The target is a DUF7674 domain-containing protein, or possibly one domain of it. Its binding site is largely helical, with hydrophobic side chains set among polar and positively charged ones. The starting design is a 63-residue minibinder that meets it with its first and third helices.

Target sequence: MLPDAKIPLLIAQQIPALSPGMEQTGPVTQTIRTFTAYTKQLINKGQLQEVKKCFSMAGVLYRNGSTLLKNAIEDVFLYSISPFLEAQQYIKESLPQSLKHLRNQHLKNTLC

Starting binder: MPMTEEEAEERLEEAQRLGLSPEEKEEYVKSVYEEAKAQGADPDVIFFVSIFLALVKIVAAAN

Structure prediction before any mutation:
Amino acid sequence: MLPDAKIPLLIAQQIPALSPGMEQTGPVTQTIRTFTAYTKQLINKGQLQEVKKCFSMAGVLYRNGSTLLKNAIEDVFLYSISPFLEAQQYIKESLPQSLKHLRNQHLKNTLC
Amino acid sequence: MPMTEEEAEERLEEAQRLGLSPEEKEEYVKSVYEEAKAQGADPDVIFFVSIFLALVKIVAAAN
């Protein structure tokens, strides 16, 4: 299991553009807010390849993270990204299957 | 057939189920990564596996 303290290192190694934003040592929810803000910037710029990388990272973090990290992915990342998924089909198509499955579970729970 | 996202996910979950040492897990995941490249898998699938490989390396180094 990936320790929460190492999450910024993993993100910075795989998505170097986030390296400056990952130098903070704050709580994991702040790390996910920074990561989410970057992902939203990429969506607004239409940089689909980089958006896909961010989505893949979120999927890995969710599957291998602590309960705290999983909650941050659900409550911060997916919550913030969902309006873009509804508004823009090409963004929705870029979501990895693992995150699509998780989003569907959220919709089921809230709608039923 | 190039490795799919679903196949990559299953291979990586199997690594977790096998109860491997950190070093054995790193080697297993590295082989999945090389296999995906050799099969010409989608770049998104290769990157997904590379993230997990980086994760396993970080966990191994923390021990």

Every structure and binding outcome here comes from computer prediction, with nothing measured at the bench. Each variant changes the binder and is compared with the running best, initially the starting design.

## Tyrosine at 55

Binder L55, in helix 3, rests against target L2, L10 and N64. How does predicted binding shift, if at all, with L55→Y?

It shifts downward. Tyrosine keeps those neighbors and hydrogen-bonds to the target backbone at M1 and L2, but binder I51 loses touch with target L10. The larger ring may disturb the packing nearby.

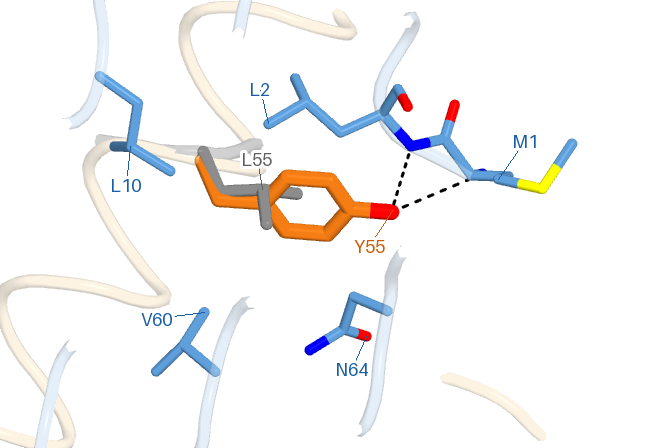
L55→Y beside target M1, L2, L10 and N64, with the old side chain gray, the new one orange and target residues blue. Only one of the repeated predictions is pictured each time, with dashes for its possible hydrogen bonds; only those that persist from model to model count as bonds in the text.

## Positions 48, 51 and 59

In helix 3, binder F48 touches target V60, I51 sits among target L10, Q14, S56, M57 and V60, and V59 meets target L2. With F48→T, I51→L and V59→H, is the modelled binder stronger or weaker?

Much weaker. The prediction yields no reliable bound arrangement to inspect. Altering three hydrophobic contacts at once may be too disruptive, but no single change can be blamed.

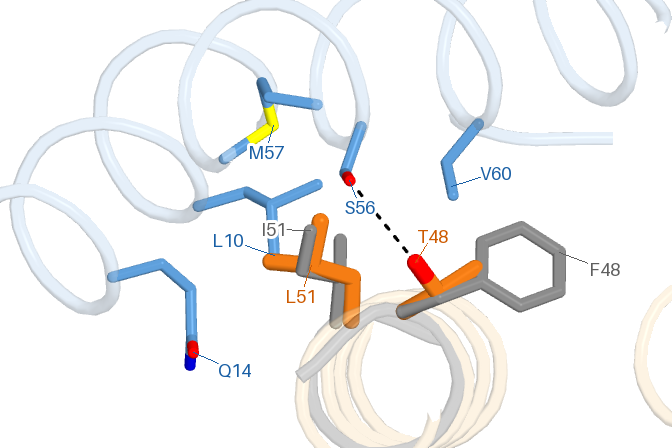
I51→L and F48→T with target L10, Q14, S56, M57 and V60.

## Threonine at 51

Binder I51's mostly nonpolar surroundings also include the amide of target Q14. Is predicted binding preserved, improved or reduced after I51→T?

Improved, and this becomes the running best. Threonine still lies against target Q14, M57 and V60, and now hydrogen-bonds to Q14. Its methyl and hydroxyl groups probably suit this mixed patch.

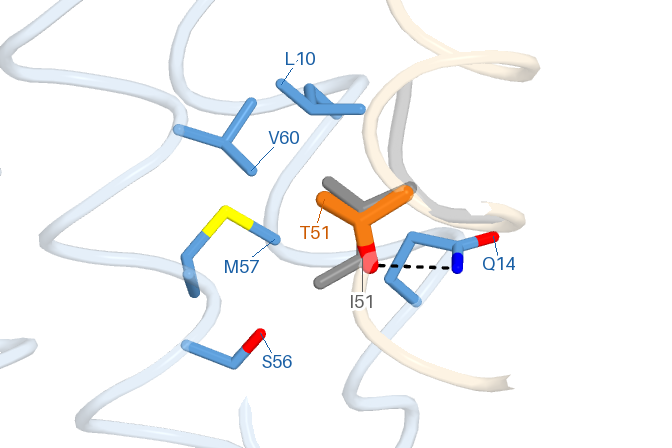
I51→T among target L10, Q14, S56, M57 and V60.

## Lysine at 13

Binder E13, in helix 1, forms a salt bridge with target R63. Weaker or stronger in the model: the binder with E13→K?

Neither, so the running best stays. Lysine finds no lasting partner on the target, which suggests this salt bridge contributes little.

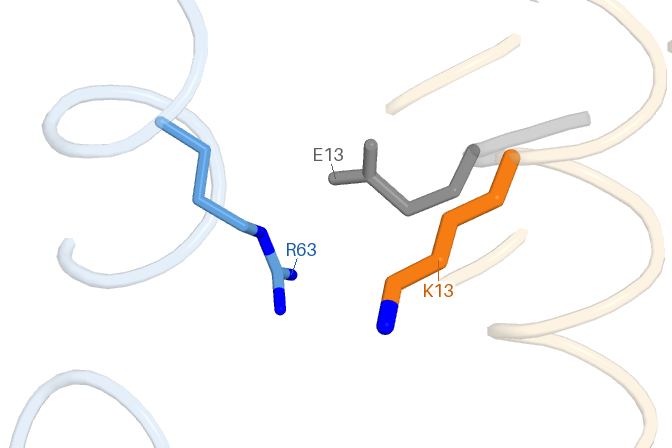
E13→K near target R63.

## Methionine at 48

Binder F48 lays its ring against target V60. Going by predicted binding, should we keep or toss F48→M?

Either would do, and the running best is unchanged. Methionine only grazes target S56, V60 and R63, and binder E13 loses its bridge to R63. The ring appears dispensable.

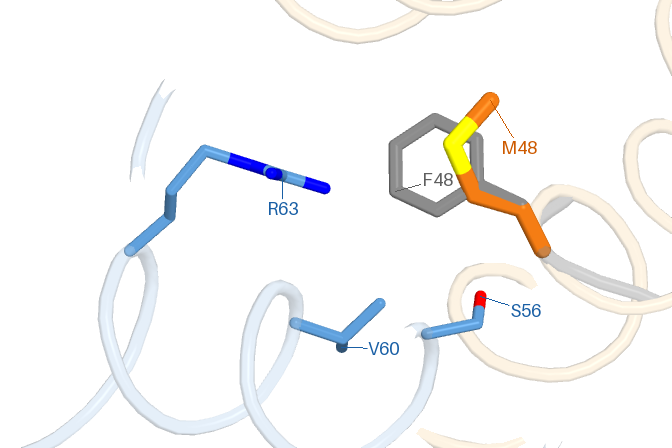
F48→M with target S56, V60 and R63.

## Positions 6, 44 and 58

Binder E6, in helix 1, has no consistent target contact. In helix 3, D44 pairs with target K52, and I58 nestles against target K6, L9 and L10. What is the predicted effect on binding of E6→I, D44→G and I58→M?

Negative. Binder I6 stays clear of the target, G44 gives up the salt bridge, and M58 trades target K6 for L2 and Q13. Glycine could also loosen the helix, though these effects can't be separated.

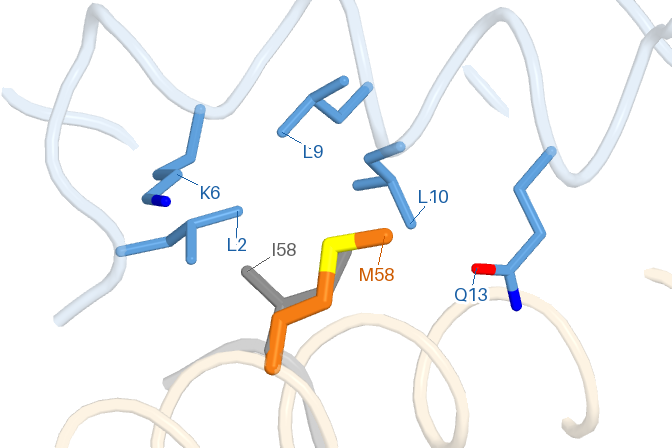
I58→M with target L2, K6, L9, L10 and Q13.

## Glutamine at 44

Binder D44 offers a negative charge to target K52. Does D44→Q move predicted binding?

It doesn't, so aspartate stays. Glutamine still touches target K52 and hydrogen-bonds to the backbone of target S94, while binder E9 gains a salt bridge to target R63. Either these compensate, or the original charge pair matters little.

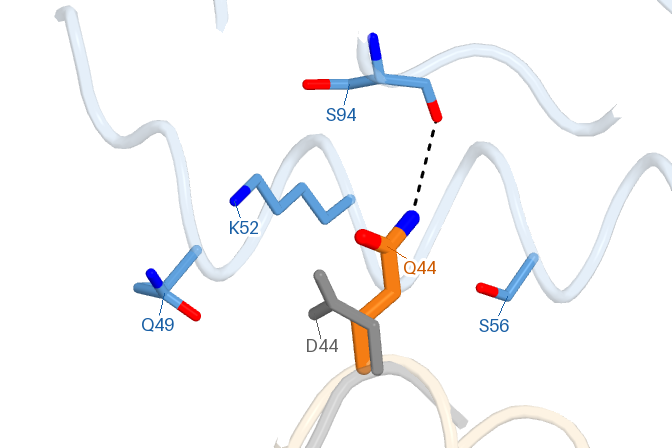
D44→Q with target Q49, K52, S56 and S94.

## Arginine at 25

Binder K25, in helix 2, makes no steady contact with the target in the running best. Would K25→R give a stronger or weaker binder in the model?

Neither, and it isn't adopted. Arginine keeps the charge and likewise stays off the target.

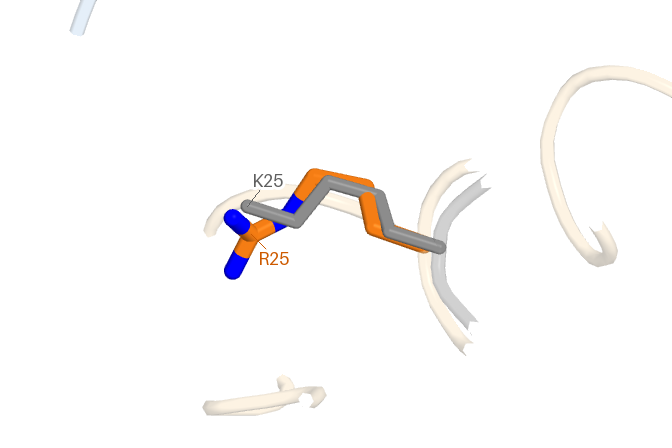
K25→R, with no target residue close enough to draw.

## Tyrosine at 48

Back to binder F48 and its contact with target V60. Does F48→Y preserve, improve or reduce predicted binding?

It preserves it, and phenylalanine stays. Tyrosine rests on target S56 and V60 and hydrogen-bonds to R63, but the added bond brings no evident gain.

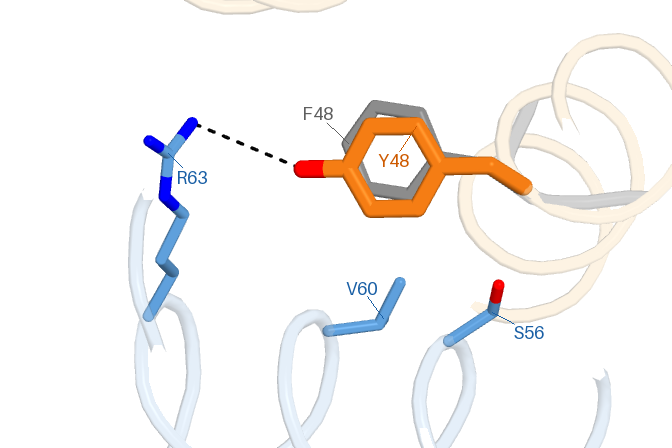
F48→Y with target S56, V60 and R63.

## Positions 16, 43 and 52

Binder Q16, in helix 1, hydrogen-bonds to target N64. In helix 3, P43 is clear of the target and F52 leans on that same N64. Is the binder with Q16→D, P43→D and F52→E expected to be weaker or stronger?

Stronger, and all three changes join the running best. Binder D16 and E52 both form salt bridges with target R63, while E13 loses its own. E52 also hydrogen-bonds to target N64, and D43 makes no steady contact. Acidic groups plausibly suit this polar, positive patch, but the credit belongs to the set.

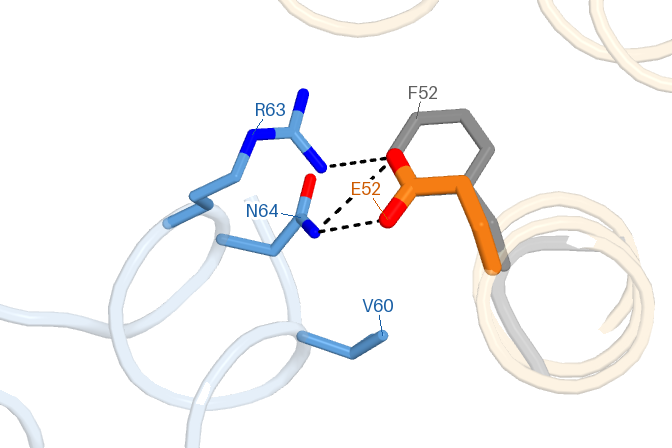
F52→E with target V60, R63 and N64.

## Serine at 12

Binder L12, in helix 1, now has a backbone hydrogen bond with target R63. Keep or toss L12→S, on predicted binding?

Toss; it worsens. Serine scarcely reaches target R63, and binder E52 loses its bond to target N64. A side chain this small may leave the neighborhood poorly supported.

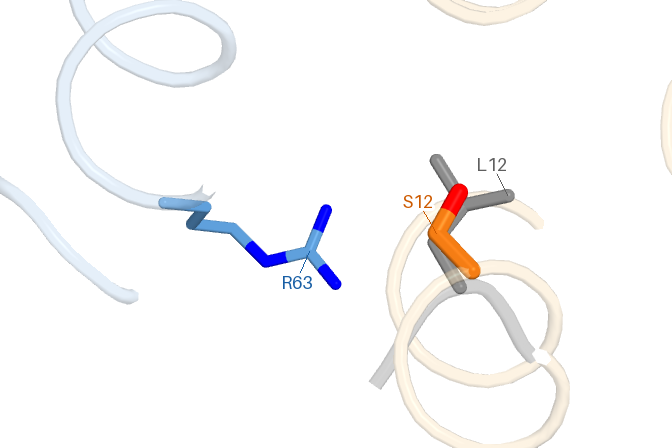
L12→S near target R63.

## Positions 25, 44 and 55

Binder K25 now hydrogen-bonds to target N64, D44 pairs with target K52, and L55 touches target L2, L10, V60 and N64. What do K25→R, D44→E and L55→I do to predicted binding?

Lower it. Binder R25 brings a positive charge close to target R63, E44 touches target K52 without a salt bridge, and I55 loses target V60. Any of these could contribute. K25→R was neutral alone, but in a design where that position was off the interface.

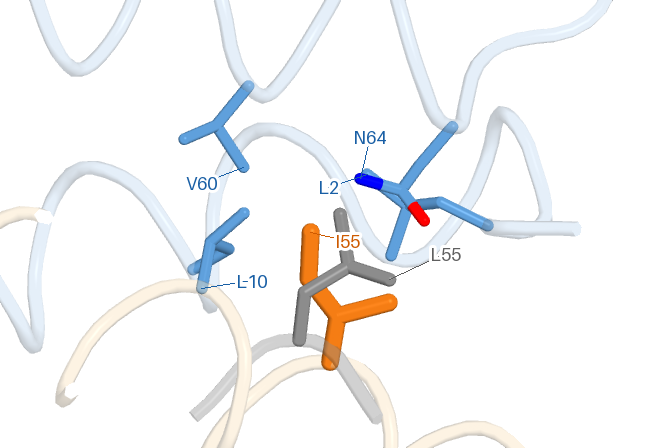
L55→I with target L2, L10, V60 and N64.

## Arginine at 48

In the running best, binder F48 covers target S56 and V60. Which way, if any, does predicted binding shift with F48→R?

Downward. Arginine still touches target V60 but sits near R63, and binder E9 loses its hydrogen bonds to the target backbone at Q97 and S98. Since uncharged methionine and tyrosine were tolerated here, repulsion from target R63 is the likely cause.

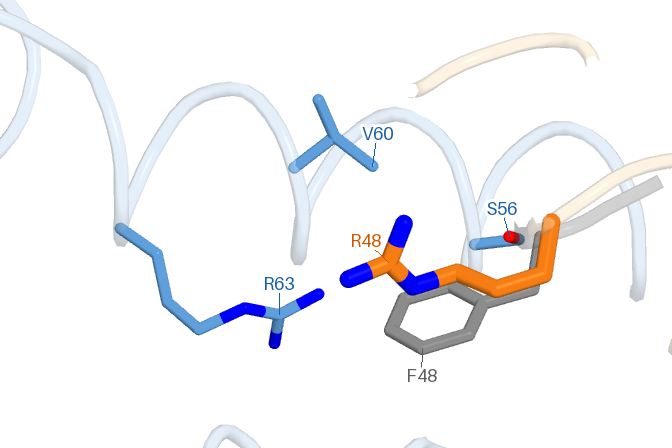
F48→R with target S56, V60 and R63.

## Tyrosine at 12

Binder L12's link to target R63 is a backbone hydrogen bond. With L12→Y, would you expect a stronger or weaker binder?

Weaker, by the prediction. Tyrosine lies against target R63 and N64 and hydrogen-bonds to N64. However, binder E9 lets go of target Q97, and D16 loses its bridge to target R63. Accommodating the new bond may pull helix 1 out of its preferred position.

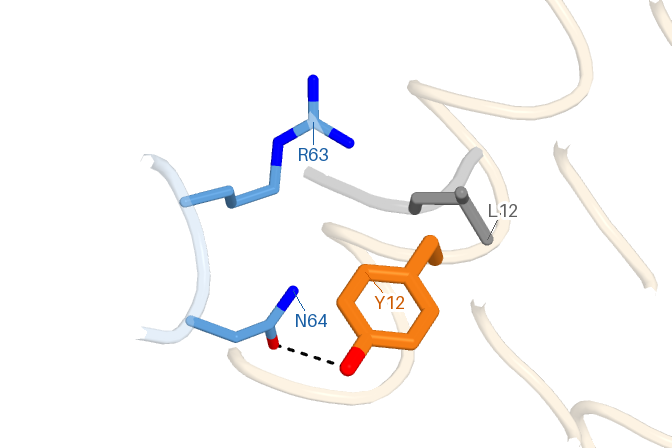
L12→Y with target R63 and N64.

## Phenylalanine at 12

The starting point is again binder L12, bonded to target R63. Is modelled binding preserved, improved or reduced by L12→F?

Improved, giving a new running best. The ring rests against target R63, and aromatic faces generally pair well with arginine. Binder D16 loses its salt bridge here too, so that loss alone can't explain tyrosine's result. The position seems to favor a ring without the hydroxyl, though the contacts don't fully show why.

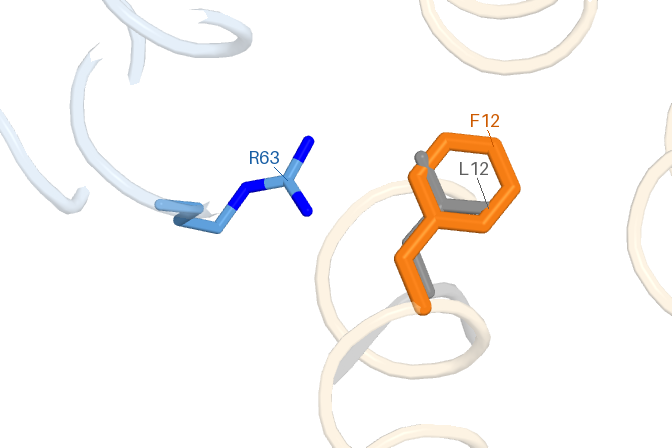
L12→F beside target R63.

## Serine at 47

Binder F47, in helix 3, spans target Q14, K53 and S56. Weaker or stronger, as computed: the binder with F47→S?

Far weaker. Serine just brushes target K53, and binder S50 and T51 both lose their hydrogen bonds to target Q14. The ring probably supplies packing of its own while holding this stretch of helix in place.

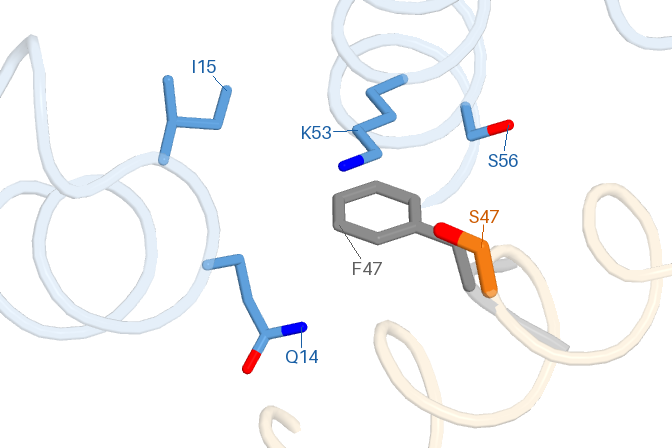
F47→S with target Q14, I15, K53 and S56.

## Positions 6, 9 and 48

Binder E6 skims target Q97. Nearby in helix 1, E9 forms a salt bridge with target R63 and hydrogen-bonds to target S98 and the Q97 backbone. Binder F48 rests on target S56 and V60. For predicted binding, keep or toss E6→D, E9→D and F48→L?

Either; it is about the same, so the running best stands. Binder D6 still skims target Q97, the shorter D9 has no steady contact, and L48 retains only target S56. The contacts don't explain why these losses cost so little.

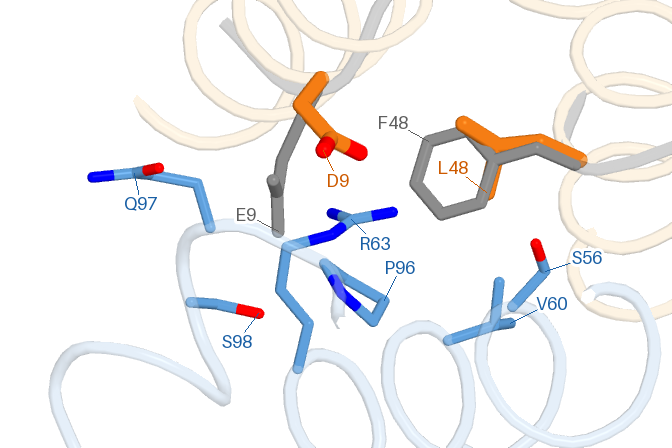
E9→D and F48→L with target S56, V60, R63, Q97 and S98.

## What this target wants

The best design overall carries L12→F, Q16→D, P43→D, I51→T and F52→E. It is predicted to bind far better than the start, with a confidently modelled interface.

Final binder: MPMTEEEAEERFEEADRLGLSPEEKEEYVKSVYEEAKAQGADDDVIFFVSTELALVKIVAAAN

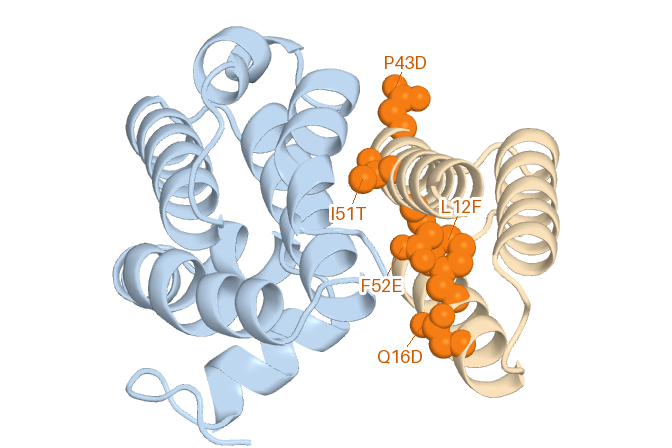
The final complex, with the target pale blue, the binder pale orange and side chains that differ from the start as orange spheres.

The predictions favor an interface carried by binder helix 3. They support a large hydrophobic ring at 47, against target Q14, K53 and S56, and a threonine at 51 that both packs and hydrogen-bonds to target Q14. Binder L55, I58 and V59 cover the target's L2, L9 and L10 patch and look worth keeping, though only 55 was changed alone.

Around target R63 and N64, the predictions favor phenylalanine at binder position 12 and acidic side chains such as E52, whose benefit was seen only alongside D16 and D43. Binder position 48 accepts several sizable uncharged residues, and the salt bridges from 9, 13 and 44 appear negotiable.

They argue against serine at binder position 47, serine or tyrosine at 12, tyrosine at 55, and a positive charge at 48, next to target R63. An extra hydrogen bond is no guarantee of better predicted binding, especially when neighboring contacts are lost along the way.